Redesigning a nanobody against a YbaB/EbfC family protein

The target is a YbaB/EbfC family nucleoid-associated protein from Actinophytocola.

Target sequence: MTTGDYTIDSAIARLDALAESVDREARALTGQLAGINQEAAQQKFTAGSPNSSVTATVTGAGKLVGITISGVDRRRPRTEQLSADLTATILAARSKASAAVGERLKKVVPGFFEN

Starting nanobody, numbered sequentially along its chain: QVQLVETGGGLVQAGGSLRLSCVASGGSSTIIVMGWFRQAPGKERDFVAGIWWINGVTYYQDSVKGRFTISRDNAKNTVYLQMNSLKPEDTAVYYCKALLDDSGGTSESYDVWGRGTLVTVSS

Modelled complex:
Amino acid sequence: MTTGDYTIDSAIARLDALAESVDREARALTGQLAGINQEAAQQKFTAGSPNSSVTATVTGAGKLVGITISGVDRRRPRTEQLSADLTATILAARSKASAAVGERLKKVVPGFFEN
Amino acid sequence: QVQLVETGGGLVQAGGSLRLSCVASGGSSTIIVMGWFRQAPGKERDFVAGIWWINGVTYYQDSVKGRFTISRDNAKNTVYLQMNSLKPEDTAVYYCKALLDDSGGTSESYDVWGRGTLVTVSS
Repeated sequence: MTTGDYTIDSAIARLDALAESVDREARALTGQLAGINQEAAQQKFTAGSPNSSVTATVTGAGKLVGITISGVDRRRPRTEQLSADLTATILAARSKASAAVGERLKKVVPGFFEN
Repeated sequence: QVQLVETGGGLVQAGGSLRLSCVASGGSSTIIVMGWFRQAPGKERDFVAGIWWINGVTYYQDSVKGRFTISRDNAKNTVYLQMNSLKPEDTAVYYCKALLDDSGGTSESYDVWGRGTLVTVSS
């Protein structure tokens, strides 16, 4: 047995160090934030107007991906009211998305929000 | 090393508005989150508002929700605090804080504080 060059214990130690390095990188702050942001881009958040005539769906990043308009007919108020309902409903959906994603992001940076 | 410089403080009457700016310069570190804290005379420094750089998500202390708005300009590495409906209780030194990721050879994050800008709200 030659000294110091090739031992099973040395090989195991190198493999353990590599495994820890890979785990550390996967748990790194930037990796966690990127993962949350990527998941948020796949999430959907929906809000509706009070009478449910308009709904808006956004991603967790706030990208508008869907609108439904129902119950609108010739006896309903005109385009100004619809435009206002659309705007408010989109903002409500984005607010819902921001709150949900924000709660997850805060858990990744313990202490930043403390003095 | 990144430095934060606040501007926009001053004296304003109750009910008035001010806009604070904080520029991050002097490094290649990646901004993770920036925010505002304030310290009133004789009190500890308290969080006011924050914004995540990756996606623009914002956070506010309850006492300023609806009155203050945090925003950013990514191209200028600048964060803003629009303060409306100001009250005498808002009188404080306002500090900018940034959490940065040092991309210059390590995967470690660190905090940086600005020097502060005084906001005085008279009744």

Nothing here is measured at the bench: all structures and effects on binding are computed predictions.

Does mutating Asn55 to Met make the binder stick better? No, predicted binding gets worse. Asn55, in the binder's CDR2 loop, only grazes the target's Asn37, Val101 and Leu105. With the longer, nonpolar methionine, the binder cannot be placed reliably, and such light contacts do little to explain why. The starting design remains the template, the best design so far and the basis for the next candidate.

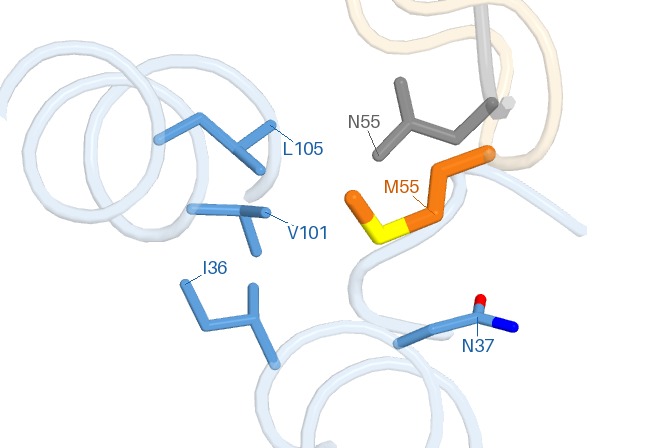
Asn55 to Met, with the old side chain in gray, the new one in orange, and target residues Ile36, Asn37, Val101 and Leu105 in blue. These views use one predicted model apiece and draw its polar contacts as dashes; the text counts only contacts that most of the models share.

Weaker or stronger: the binder with Trp52 to Thr and Ile54 to Ser? Weaker, by prediction. In CDR2, Trp52 lies against the target's hydrophobic Leu33, Leu105, Val109 and Phe113, while Ile54 meets target Asn37. The candidate has no dependable docking position. Small polar side chains probably cover this surface poorly, though the effects of the two mutations cannot be separated.

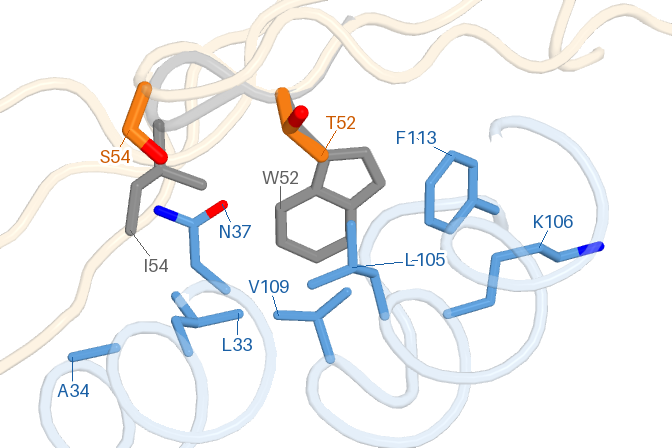
Trp52 to Thr and Ile54 to Ser, overlaid on the template's pose near target Leu33, Asn37, Leu105, Val109 and Phe113.

How would Gly35 to Asn change engagement with the target? It weakens modelled engagement. Gly35, in CDR1, sits at the edge of contact with the target's Phe112. Glycine has no side chain, so adding one may crowd that ring, but the candidate's structure is too uncertain to confirm this.

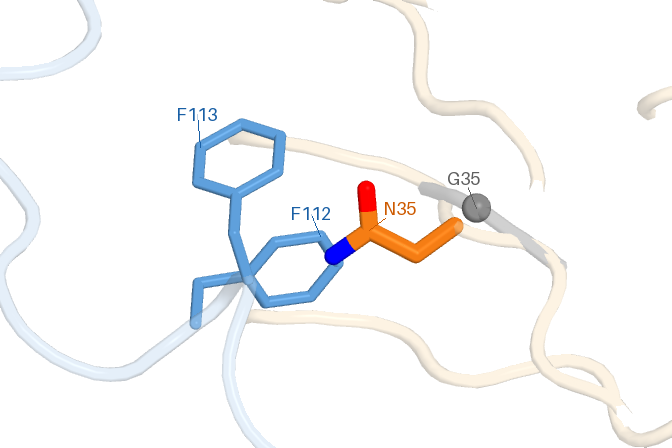
Gly35 to Asn, overlaid on the template's pose beside target Phe112 and Phe113.

What happens to affinity when Ser107 to Tyr is introduced? Predicted affinity rises. Ser107, in CDR3, makes no lasting contact, whereas tyrosine rests against the target's Arg24, Glu25 and Ala28. Its broad ring and polar tip plausibly suit these charged side chains and their hydrocarbon stems. This candidate becomes the template.

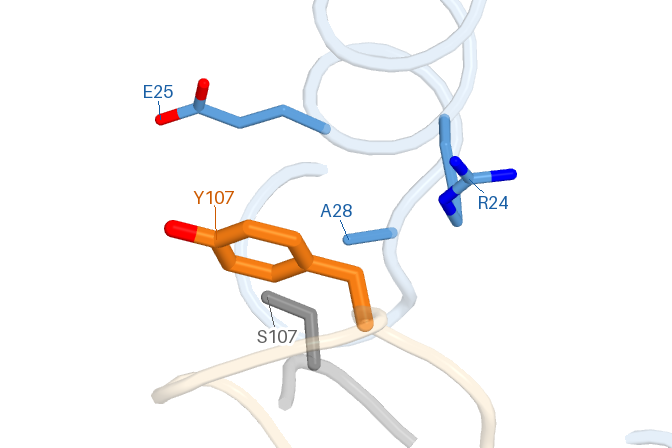
Ser107 to Tyr with target Arg24, Glu25 and Ala28.

Does Lys97 to Asn improve the binder's hold? No, computed binding is far worse. Lys97, in CDR3, leans on the target's Phe112 and hydrogen bonds to the backbone of that residue and of target Glu114. Asparagine is uncharged and probably too short to do the same, and no convincing complex emerges.

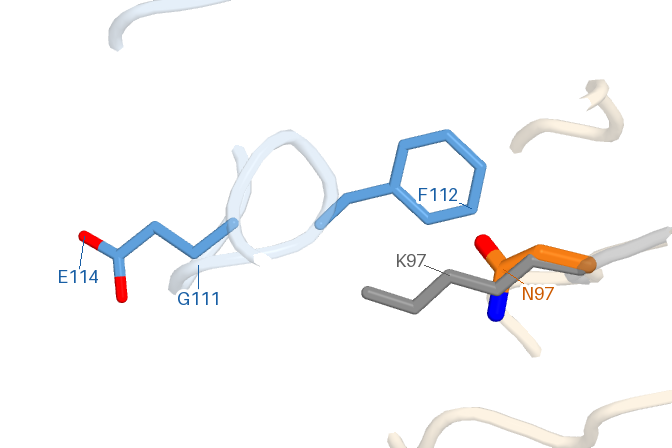
Lys97 to Asn, overlaid on the template's pose near target Gly111, Phe112 and Glu114.

Is the binder weaker or stronger with Ile32 to Val? Neither: predicted binding stays about the same. Ile32, in CDR1, presses against the target's Leu33, while the smaller valine only brushes target Thr30 and Leu33. The looser fit seems to cost little, but it brings no gain, so the template keeps isoleucine.

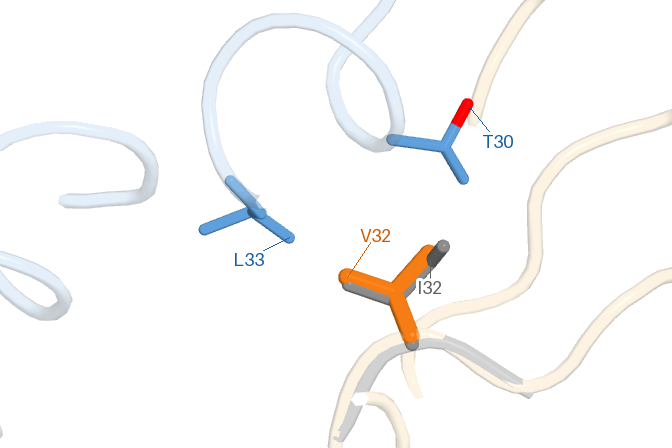
Ile32 to Val with target Thr30 and Leu33.

How would Ile32 to Leu together with Asn55 to Thr change engagement? The pair greatly weakens predicted engagement. In the current template, binder Ile32 contacts target Leu33, and binder Asn55 now sits against target Asn37 and hydrogen bonds to it. The candidate cannot be positioned with confidence. Threonine may miss that bond, or leucine's different branching may fit badly, but neither is tested alone.

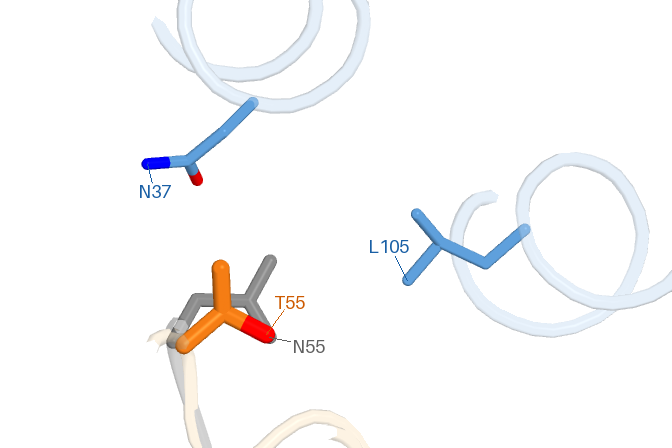
Asn55 to Thr, overlaid on the template's pose beside target Asn37 and Leu105.

What happens to affinity with Trp52 to Ile? Modelled affinity falls sharply. The binder's tryptophan spans the target's Leu33, Leu105, Lys106, Val109 and Phe113, and with isoleucine there is no trustworthy arrangement. Since isoleucine is also hydrophobic, the position likely needs the breadth of the ring, which fits the earlier candidate containing threonine here.

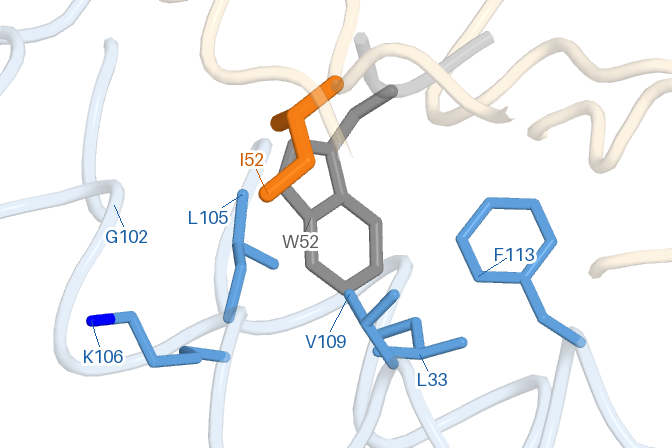
Trp52 to Ile with target Leu33, Leu105, Lys106, Val109 and Phe113.

Does Ile32 to Met help the binder stick? No, it is predicted to bind worse. Methionine keeps the contact with target Leu33 and extends to target Leu29 and Thr30, but the binder's Asp101 loses its own contact with that threonine. The longer side chain may be competing with CDR3 for space, so touching more of the target need not help.

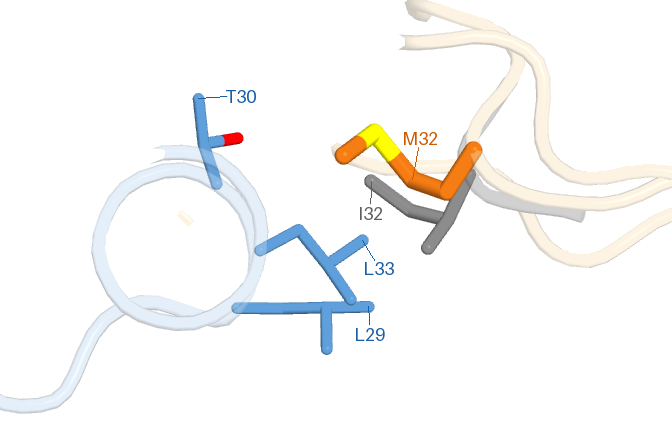
Ile32 to Met with target Leu29, Thr30 and Leu33.

Weaker or stronger: the binder with Lys97 to Arg? Much weaker, in the prediction. Arginine keeps the positive charge, yet the candidate has no well-defined placement. Taken with the asparagine result, this suggests that lysine's length and compact tip matter for bonding to the target backbone at Phe112 and Glu114.

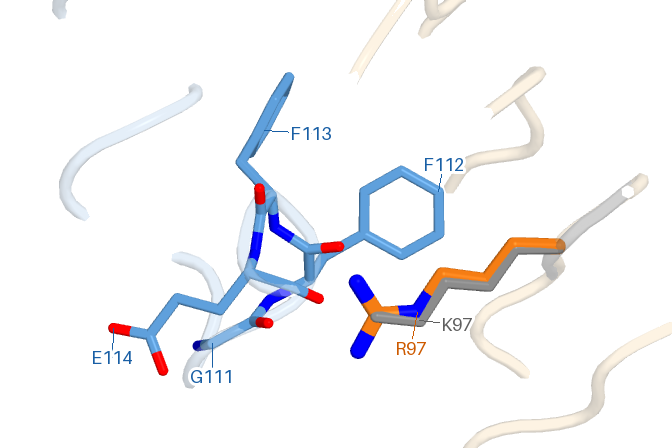
Lys97 to Arg, overlaid on the template's pose near target Gly111, Phe112, Phe113 and Glu114.

How would Ile54 to Leu plus Leu99 to Ile alter engagement? Computed engagement becomes far weaker. In the template, Ile54 of CDR2 now rests on the target's Leu33 and Ala34, and Leu99 of CDR3 on its Val109 and Phe112. The new contacts cannot be read reliably. Both mutations preserve size and hydrophobicity while moving a branch, so shape probably matters at one or both sites.

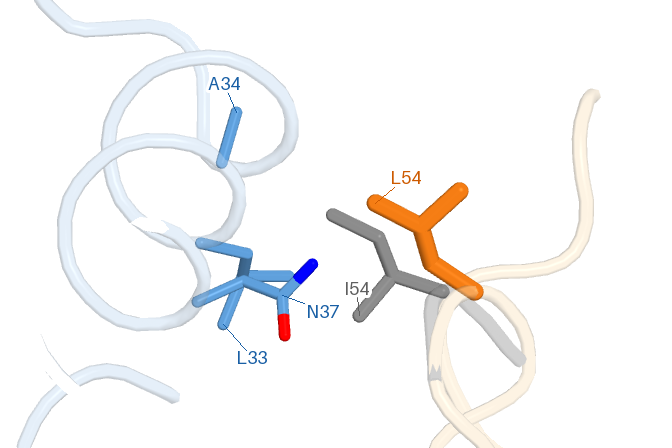
Ile54 to Leu, overlaid on the template's pose beside target Leu33, Ala34 and Asn37.

What does Asp101 to Glu do to affinity? Expected affinity rises. Asp101, in CDR3, contacts the target's Thr30. Glutamate lies against target Ala28 and Leu29 and hydrogen bonds to the backbone of Leu29 and Thr30, as well as to the Thr30 side chain. Its extra carbon seems to bring the acidic group within reach of these partners. Elsewhere, binder Leu99 gains contact with target Leu29, while binder Lys97 loses its bond to target Glu114. The template takes on Glu101.

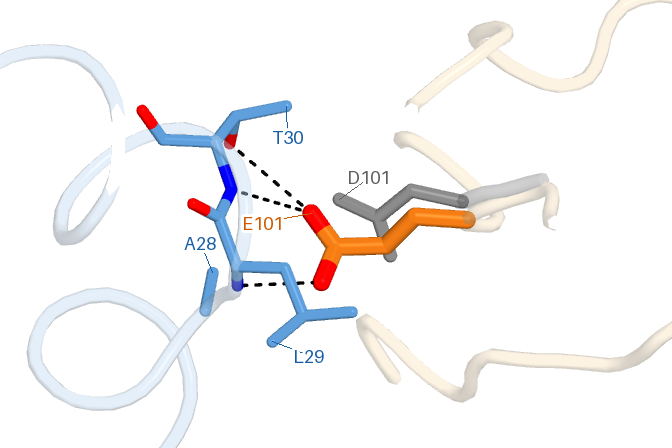
Asp101 to Glu with target Ala28, Leu29 and Thr30.

Do Val33 to Ile and Tyr59 to Pro make the binder stick better? Yes, predicted binding improves. In CDR1, Ile33 keeps valine's contact with target Phe112 and adds Phe113. In CDR2, Pro59 still meets target Phe113 but gives up tyrosine's hydrogen bonds to target Glu103 and Lys106 and its packing against that lysine. Binder Val57 also loses its packing with target Leu105. Better coverage of the phenylalanines may outweigh these losses, but the contacts do not fully explain the gain, and neither mutation can be credited alone. Both enter the template.

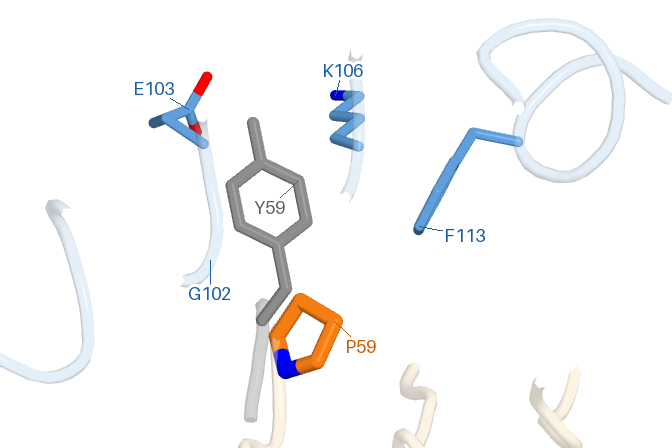
Tyr59 to Pro with target Gly102, Glu103, Lys106 and Phe113.

Is a binder carrying Thr30 to Ile and Leu99 to Asp weaker or stronger? It is predicted to be far weaker. The binder's Thr30, in CDR1, only skims the target's Thr30, while binder Leu99 nestles among target Leu29, Val109 and Phe112. No clear binding arrangement is found. Placing a charge in that oily patch is the likelier cause, although the CDR1 mutation may contribute.

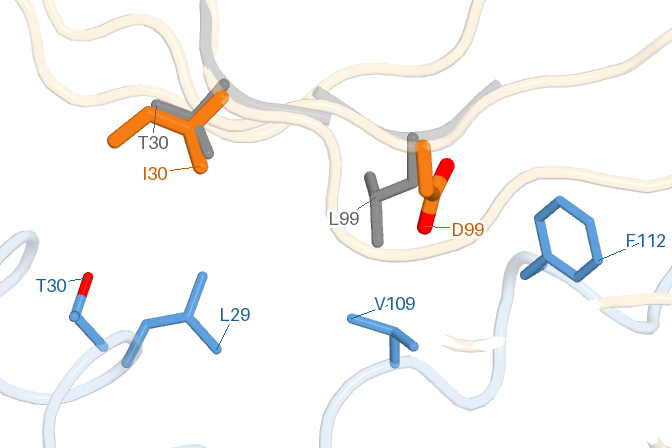
Leu99 to Asp and Thr30 to Ile with target Leu29, Thr30, Val109 and Phe112.

How would Val57 to Ile and Thr106 to Tyr change engagement? They strengthen modelled engagement. Val57, in CDR2, makes only glancing contact with the target's Ser98, Gly102 and Leu105, whereas isoleucine settles against target Val101. In CDR3, Thr106 has no consistent partner, and tyrosine reaches target Arg24. Either larger side chain could help by closing a gap, and both are carried forward.

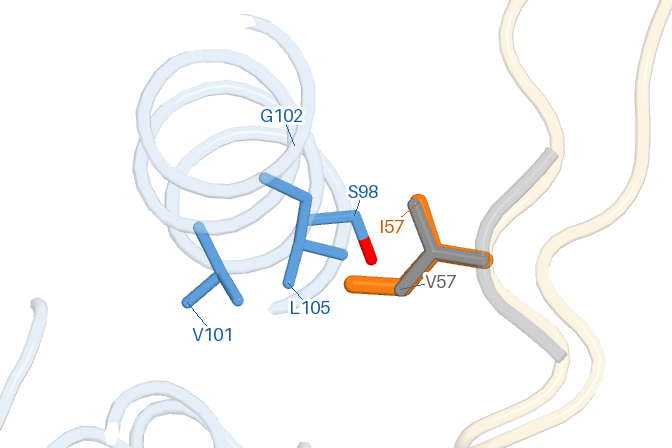
Val57 to Ile with target Ser98, Val101, Gly102 and Leu105.

What happens to affinity when Ile54 to Tyr is introduced? Predicted affinity falls. Isoleucine fits against the target's Leu33 and Ala34, while tyrosine meets target Asn37 instead, and binder Trp52 loses contact with target Lys106. The ring may be too bulky for that spot on the helix, and the template keeps Ile54.

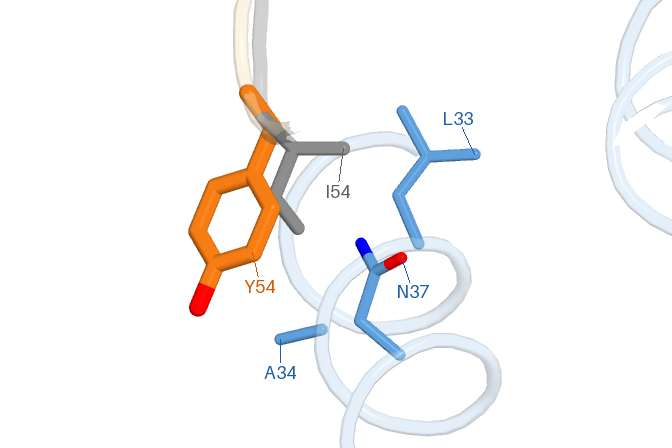
Ile54 to Tyr with target Leu33, Ala34 and Asn37.

The best design overall combines Val33 to Ile, Val57 to Ile, Tyr59 to Pro, Asp101 to Glu, Thr106 to Tyr and Ser107 to Tyr. It is predicted to bind far better than the starting nanobody, with a confidently modelled interface.

Final sequence: QVQLVETGGGLVQAGGSLRLSCVASGGSSTIIIMGWFRQAPGKERDFVAGIWWINGITPYQDSVKGRFTISRDNAKNTVYLQMNSLKPEDTAVYYCKALLEDSGGYYESYDVWGRGTLVTVSS

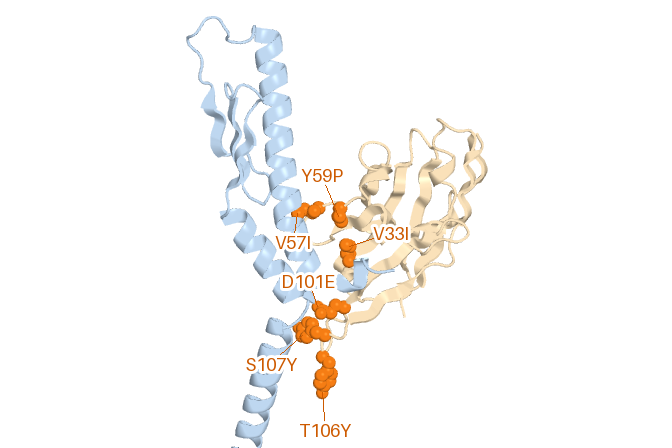
The final complex, with the target in pale blue, the binder in pale orange and the mutated side chains as orange spheres.

Against this target, the predictions favor close coverage of the hydrophobic surface formed by its Leu29, Leu33, Leu105, Val109, Phe112 and Phe113. The binder supplies a broad aromatic ring at Trp52, aliphatic side chains at Ile32, Ile33, Ile54 and Leu99, and the framework rings Phe37 and Phe47. Polar groups need suitable reach: Lys97 to the backbone of target Phe112, Glu101 to target Leu29 and Thr30, and Asn55 to target Asn37. Tyrosine at binder position 107 extends the interface toward target Arg24, while Ile57 with Tyr106, and Ile33 with Pro59, are favored as pairs.

In the binder, the predictions argue against shrinking Trp52, replacing Lys97 even with arginine, or placing asparagine at 35, methionine at 32 or 55, or tyrosine at 54. Paired mutations also caution against a charge at 99 and against treating leucine and isoleucine as interchangeable.